The surface covered by this nanobody lay on a helix-turn-helix protein from Desulfovibrio. It consisted mainly of two helical stretches, in which an isoleucine and several alanines sat among charged and polar side chains.

Target sequence: MAEKRNKSDAFGTVLRIYRQERNLMQEQLSERVDVVRSFICTLESGKKQPSLDMVFRLAAALGVKPGELVDAVAARLAK

Starting nanobody: QVQLVETGGGLVQAGGSLRLSCVASGGTDDILKVGWFRQAPGKERDFVAGIIIAVGSTYYQDSVKGRFTISRDNAKNTVYLQMNSLKPEDTAVYYCKALPFLDSRSTEVGAVWGRGTLVTVSS

This is the structural model for those sequences.
């Protein structure tokens, strides 16, 4: 439970950082991946883990390879 | 606050090599990734290469893959860009960019840019 939340928190932080670097609002990102805005908010707050499919879709929407997102999460967890 | 200084630019003949350095100072333990970007005259600033600092993973624009290598020396707070097989189309001002993690005392994520170093590749 605590370990899952740590990864979800790290993913949420990384997602927000990458979204903001691209000057995207949560609604704009949600439109790119065909979800409601509240789902992006839930991911960024760390309340849910994304599925593997969602990681791939978010990476494409952000213009990075999926492996970069995962590596950024690993970097956050190493802190 | 993080500050970045690029060095190593200059004039080189096509086919030659240069090594750029990006030295980070001030608060460097919060950096998520460092990237190299370049801006040719009259063009937008384009991504070249990036490295995620804590894990060492690297990423390249297709046009430089196999010719350029990004690397780090964490003891020196330095990121390098080794540029081989240079072409006139690589001529640009090269900038390094640091993307820090947001900490609890920061208001927003803010990328930090260096001042740039000019690379000129003659034919």
């Amino acid at each position: 439970m605590a370990e899952k939340r740590n990864k979800s928190d790290a993913f949420g932080t990384v997602l927000r950082i990458y979204r903001q670097e691209r000057n995207l609002m949560q609604e704009q990102l949600s439109e790119r991946v065909d979800v409601v805005r509240s789902f992006i908010c839930t991911l960024e707050s760390g309340k849910k883990q994304p599925s593997l499919d969602m990681v791939f879709r978010l990476a494409a929407a952000l213009g990075v390879k999926p492996g970069e997102l995962v590596d950024a999460v690993a970097a956050r967890l190493a802190k | 606050q993080v500050q970045l200084v690029e060095t190593g630019g200059g004039l080189v003949q096509a086919g030659g090599s240069l090594r750029l350095s990006c030295v980070a100072s001030g608060g460097t333990d919060d950096i998520l990734k460092v990237g190299w970007f370049r801006q040719a005259p009259g063009k937008e600033r384009d991504f070249v290469a990036g490295i995620i600092i804590a894990v060492g993973s690297t990423y390249y624009q297709d046009s430089v893959k196999g010719r350029f290598t990004i690397s780090r020396d964490n003891a020196k707070n330095t990121v390098y860009l080794q540029m081989n097989s240079l072409k006139p189309e690589d001529t640009a001002v090269y900038y390094c960019k640091a993307l820090p993690f947001l900490d609890s005392r920061s208001t927003e994520v803010g990328a930090v840019w260096g001042r740039g170093t000019l690379v000129t590749v003659s034919s």

All structures and effects on binding were computed, not measured, and reflected how a predictive model judged the interface. Numbering ran sequentially along each chain, without an antibody scheme.

At the start, the binder's CDR2 loop lay along target residues Glu68 to Ala75, while CDR1 and CDR3 each reached both helical stretches. Every variant was built on, and compared with, the best design so far, called the working design.

The first variant was D30Y+S57N+Y59K. In CDR1, Asp30 had formed a salt bridge with target Lys79. In CDR2, Ser57 and Tyr59 had hydrogen-bonded to target Asp71, with the tyrosine also resting against target Glu68. Once these mutations were in the sequence, predicted affinity was far lower. No reliable pose emerged. Disturbing both partners of Asp71 may have mattered, but no single mutation could be blamed.

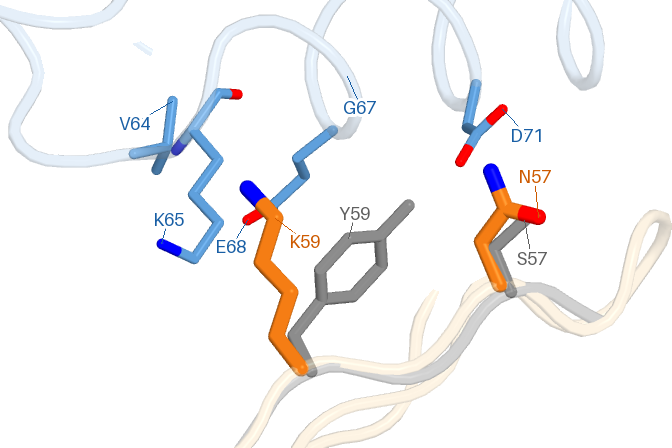
Y59K and S57N laid onto the earlier pose near target Lys65, Glu68 and Asp71, with old side chains gray, new ones orange and target residues blue. Here and below, any dashes link polar atoms that lie close in one sampled model; the text follows the consensus of the predictions, so the two can differ.

L99V shortened a CDR3 leucine that had packed against target Ile17 and Glu21. With this mutation, the complex was predicted to be more stable, and the variant became the working design. Val99 only grazed those residues, but binder Lys33 gained a salt bridge to target Glu21. The smaller side chain may have made room for that pairing.

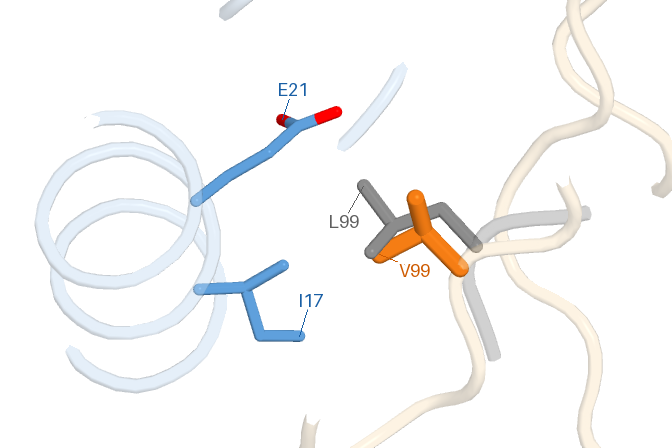
L99V beside target Ile17 and Glu21.

Y59V replaced the tyrosine that lay against target Glu68 and hydrogen-bonded to target Asp71. In the model, it appeared to leave the binder far worse at binding. The nanobody could not be placed with confidence, plausibly because valine had neither the ring's reach nor its hydroxyl.

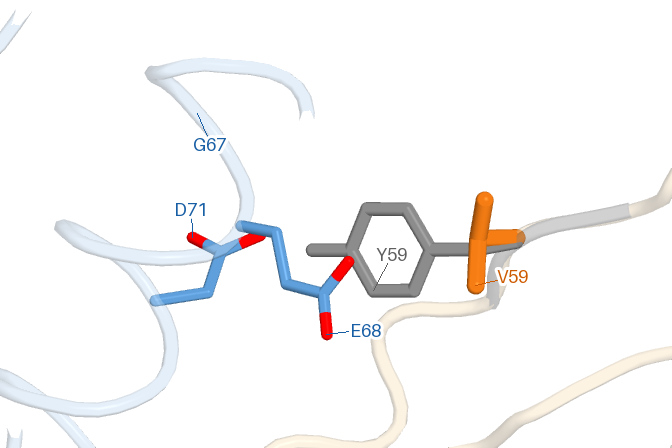
Y59V laid onto the earlier pose near target Gly67, Glu68 and Asp71.

A111Q lengthened a CDR3 residue that had made no steady contact with the target. The computed verdict was improved binding, and the mutation was kept. Gln111 just reached target Glu21. A neutral amide may have suited the neighborhood of that carboxylate, although so light a contact explained little.

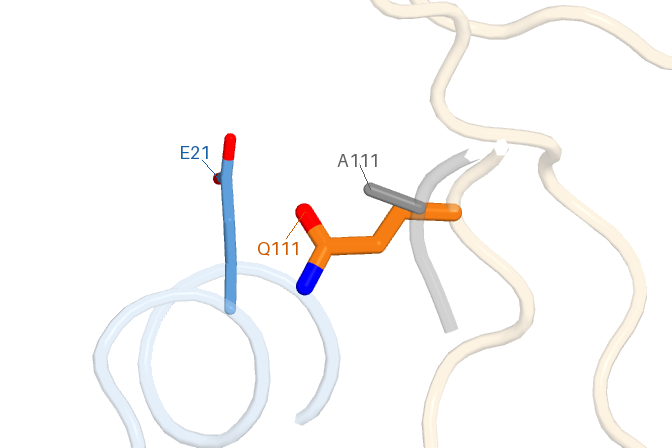
A111Q near target Glu21.

L32V+F101R+Q111H altered two loops. In CDR1, Leu32 had packed against target Ile17 and Ala72; in CDR3, Phe101 had covered target Ala75, Arg76 and Lys79, and Gln111 had brushed target Glu21. The combination was predicted to weaken affinity greatly, and it gave no trustworthy pose. Lost hydrophobic packing and an arginine facing two positive residues were possible causes, neither isolated here.

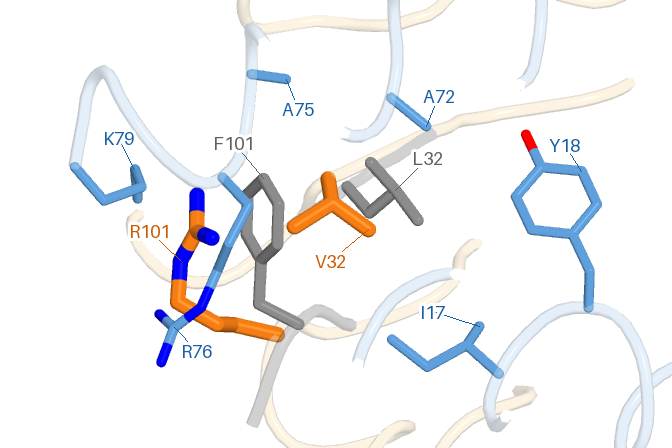
F101R and L32V laid onto the earlier pose near target Ile17, Ala72, Ala75, Arg76 and Lys79.

D29E+D30M+S57Y changed Asp29, which made a backbone hydrogen bond to target Lys79, Asp30, which by now only skimmed that lysine, and Ser57, a partner of target Asp71. With all three in place, modelled affinity was much lower. The pose was uncertain, so crowding by the tyrosine or loss of negative charge near Lys79 remained guesses.

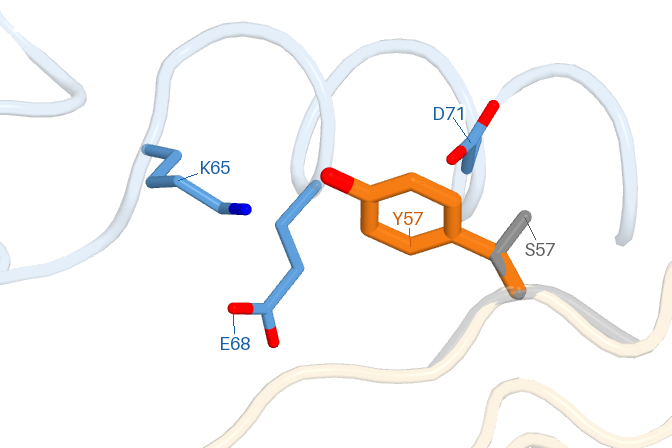
S57Y laid onto the earlier pose near target Lys65, Glu68 and Asp71.

S57G removed the side chain of the serine that touched and hydrogen-bonded to target Asp71. The resulting complex was expected to be about as stable as before, and the mutation was not kept. Gly57 hardly met Asp71, but binder Val55 now packed there, and binder Tyr59 gained packing on target Gly67 and a hydrogen bond to its backbone. These neighbors may have compensated for the loss.

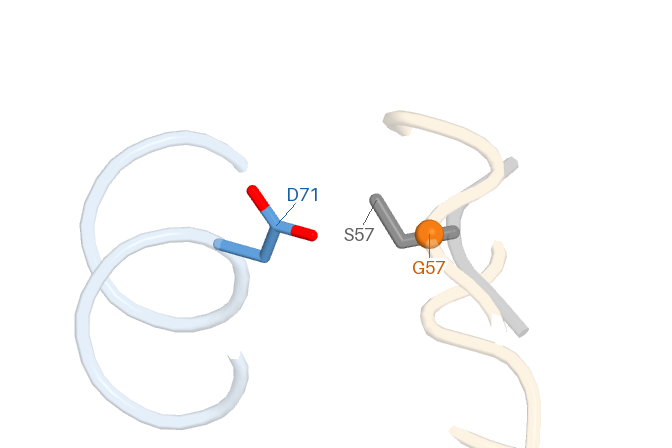
S57G beside target Asp71.

V55A trimmed a CDR2 valine that sat on target Ala74 and Ala75. The model suggested that this left the binder worse at binding. Ala55 lost both contacts and only brushed target Asp71. Binder Ile52 and Ser57 also lost some packing, although binder Leu102 gained some on target Arg16. The two small alanines probably needed a larger nonpolar partner to cover them.

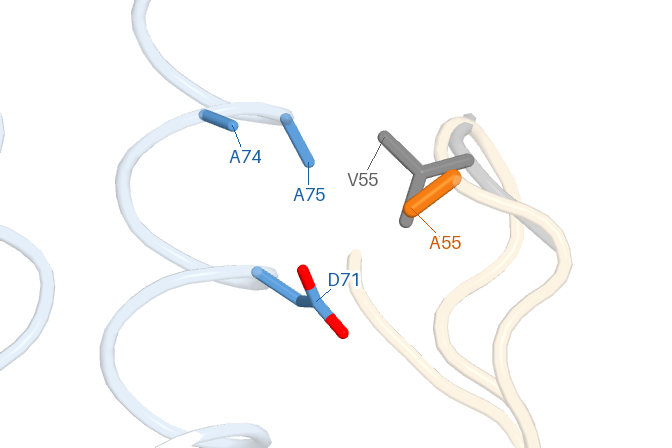
V55A with target Asp71, Ala74 and Ala75.

E108R reversed the charge of a CDR3 residue that had lightly touched target Gln20. The predicted verdict was essentially unchanged binding, so the working design retained glutamate. Arg108 made no lasting target contact, suggesting a position too peripheral for its charge to matter much.

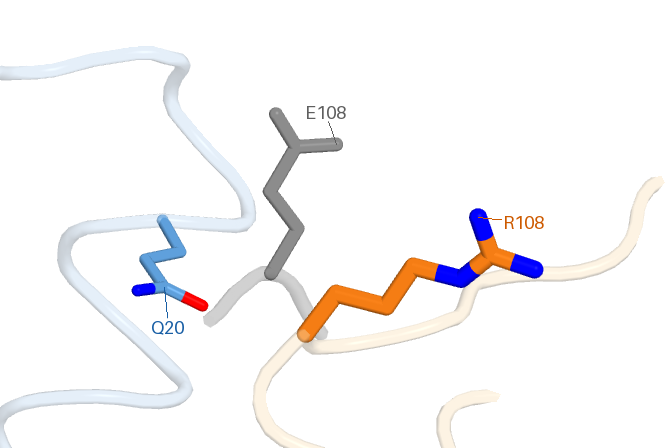
E108R near target Gln20.

F101L exchanged the ring lying across target Ala75, Arg76 and Lys79 for a smaller branched side chain. This weakened predicted affinity. Leu101 still met Arg76 and Lys79 but no longer covered Ala75, and binder Lys33 lost its salt bridge to target Glu68. Contacts gained elsewhere, including a hydrogen bond from Lys33 to target Tyr18, apparently could not replace what the broad ring had provided.

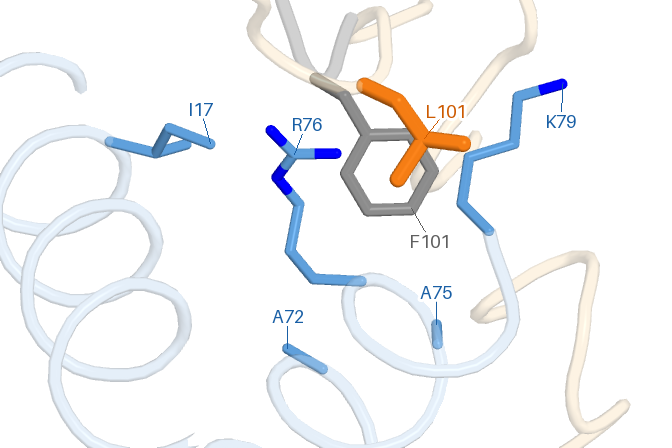
F101L among target Ile17, Ala72, Ala75, Arg76 and Lys79.

S106E placed an acid in CDR3, where serine had made glancing contact with target Arg16. Once it was in the sequence, computed affinity was lower. Glu106 remained marginal and formed no salt bridge, while binder Leu102 and Gln111 gained packing on target Arg16 and Glu21, respectively. The contacts did not explain the decline.

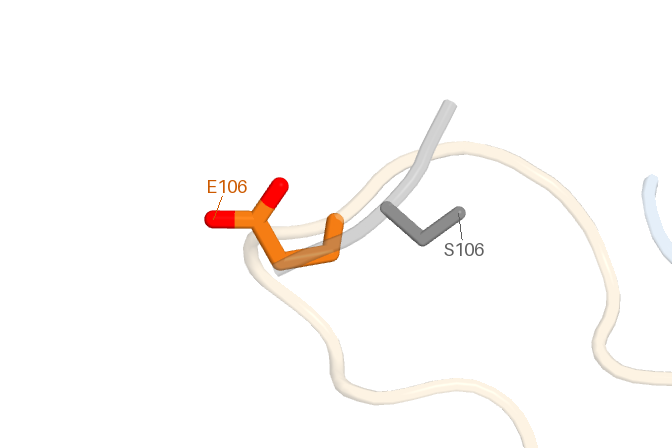
S106E, with no target residue close enough to be drawn.

V34M+L102P+V109I combined three nonpolar substitutions. Val34 in CDR1 had lacked steady target contact. In CDR3, Leu102 had grazed target Arg76, and Val109 had lain against target Ile17, Gln20 and Glu21, with a backbone hydrogen bond to Gln20. With these mutations, the modelled complex was more stable, and all three entered the working design.

Pro102 now packed against target Thr13 and Ile17, Ile109 preserved the valine's contacts, and Met34 still had no steady partner on the target. Binder Lys33 gained a hydrogen bond to target Tyr18, binder Gln111 settled against target Glu21, and packing on target Asp71 passed from binder Ser57 to Val55. Proline may have stiffened the loop and isoleucine filled more space, but their contributions were never separated from each other or from methionine's.

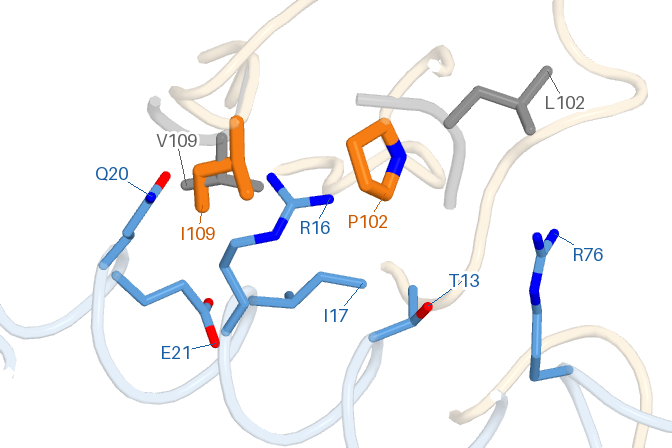
V109I and L102P with target Thr13, Ile17, Gln20, Glu21 and Arg76.

K33R changed the CDR1 lysine that formed salt bridges to target Glu21 and Glu68, packed and hydrogen-bonded with target Tyr18, and sat near the like charge of target Arg22. In the model, the binder appeared worse at binding. Arg33 held on to Tyr18 and Glu21 but lost Glu68, and binder Ile52 and Gln111 lost packing as well. Lysine's compact charged tip probably fitted between the two acids better than arginine's broad one.

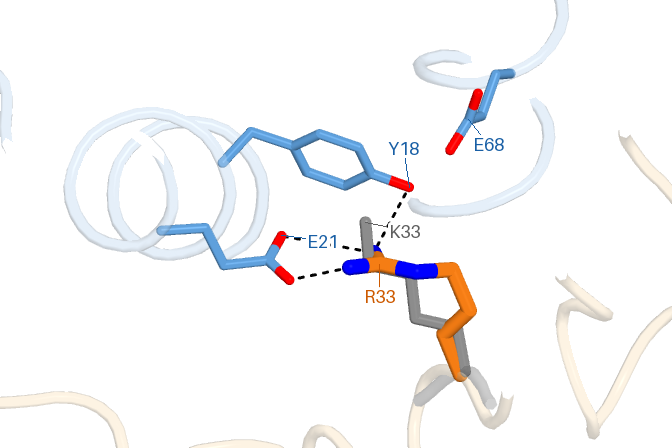
K33R with target Tyr18, Glu21 and Glu68.

Q111K put a positive charge where glutamine had packed against target Glu21. The model's verdict was reduced binding. Lys111 scarcely touched Glu21 and formed no salt bridge, and binder Lys33 lost its hydrogen bond to target Tyr18. With binder Lys33 and Lys97 already paired to Glu21, another lysine may have concentrated too much positive charge there.

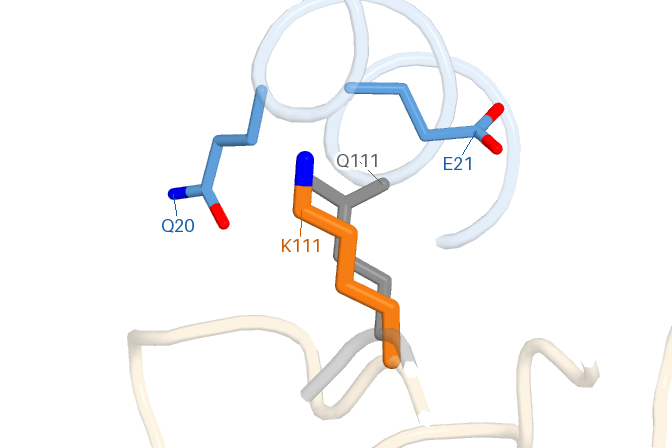
Q111K near target Gln20 and Glu21.

Y59H substituted a smaller ring for the tyrosine contacting target Glu68 and Asp71. It was predicted to weaken affinity. His59 still rested on Glu68 but made no hydrogen bond to Asp71. Together with the larger loss for valine, this suggested that both the ring and the hydroxyl contributed.

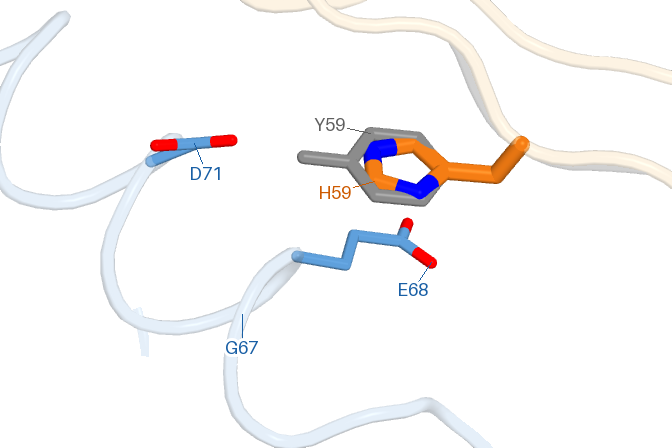
Y59H with target Gly67, Glu68 and Asp71.

P100Y+I109V+Q111D fell entirely within CDR3. Pro100 had skimmed target Ile17, Ile109 had covered target Ile17, Gln20 and Glu21, and Gln111 had leaned on that same glutamate. With these mutations present, expected affinity was far lower, and no dependable pose was found. Valine had been tolerated at position 109 earlier, so repulsion between Asp111 and Glu21, or a loop reshaped by Tyr100, seemed likelier causes.

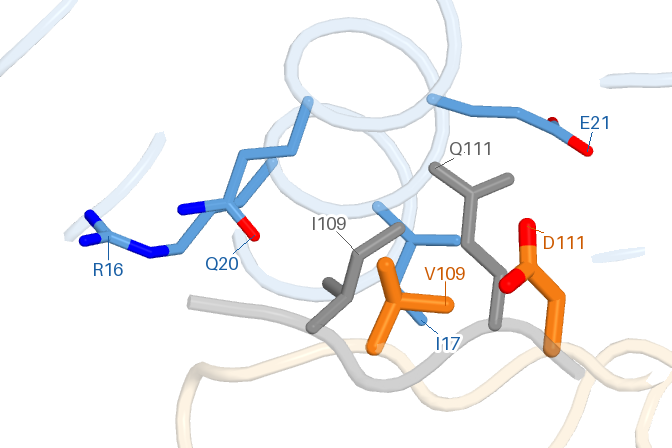
I109V and Q111D laid onto the earlier pose near target Arg16, Ile17, Gln20 and Glu21.

The best design overall carried V34M+L99V+L102P+V109I+A111Q. Its interface was modelled with confidence, and its predicted binding was far better than that of the starting nanobody.

Final sequence: QVQLVETGGGLVQAGGSLRLSCVASGGTDDILKMGWFRQAPGKERDFVAGIIIAVGSTYYQDSVKGRFTISRDNAKNTVYLQMNSLKPEDTAVYYCKAVPFPDSRSTEIGQVWGRGTLVTVSS

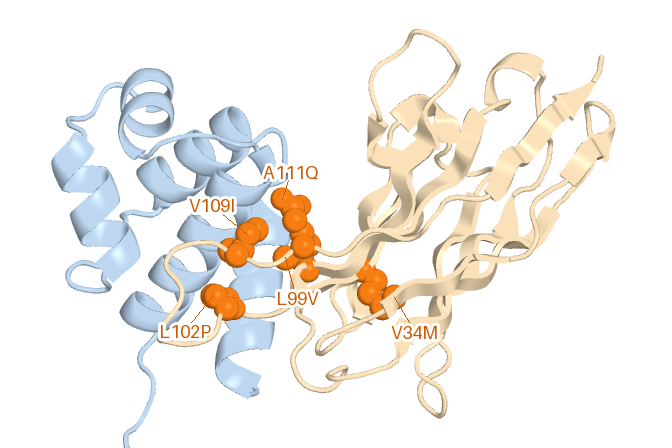
The final complex, with the target pale blue, the binder pale orange and side chains that differ from the start shown as orange spheres.

Taken together, the predictions favored nonpolar cover for the target's isoleucine and alanines. Binder Leu32, Pro102 and Ile109 surrounded target Ile17, while binder Ile52, Ala54, Val55 and the aromatic Phe101 covered the patch formed by target Ala72, Ala74 and Ala75. For the target's acids, they favored closely fitted polar partners: lysine at binder position 33 bridging Glu21 and Glu68, lysine at 97 and neutral glutamine at 111 beside Glu21, and tyrosine at 59 spanning Glu68 and Asp71.

On the binder, valine was preferred to leucine at 99, while glycine at 57 and arginine at 108 made little difference. The predictions argued against shrinking Val55, Tyr59 or Phe101, against exchanging Lys33 for arginine, and against adding a charge at 106 or 111 merely because the target offered an opposite one nearby.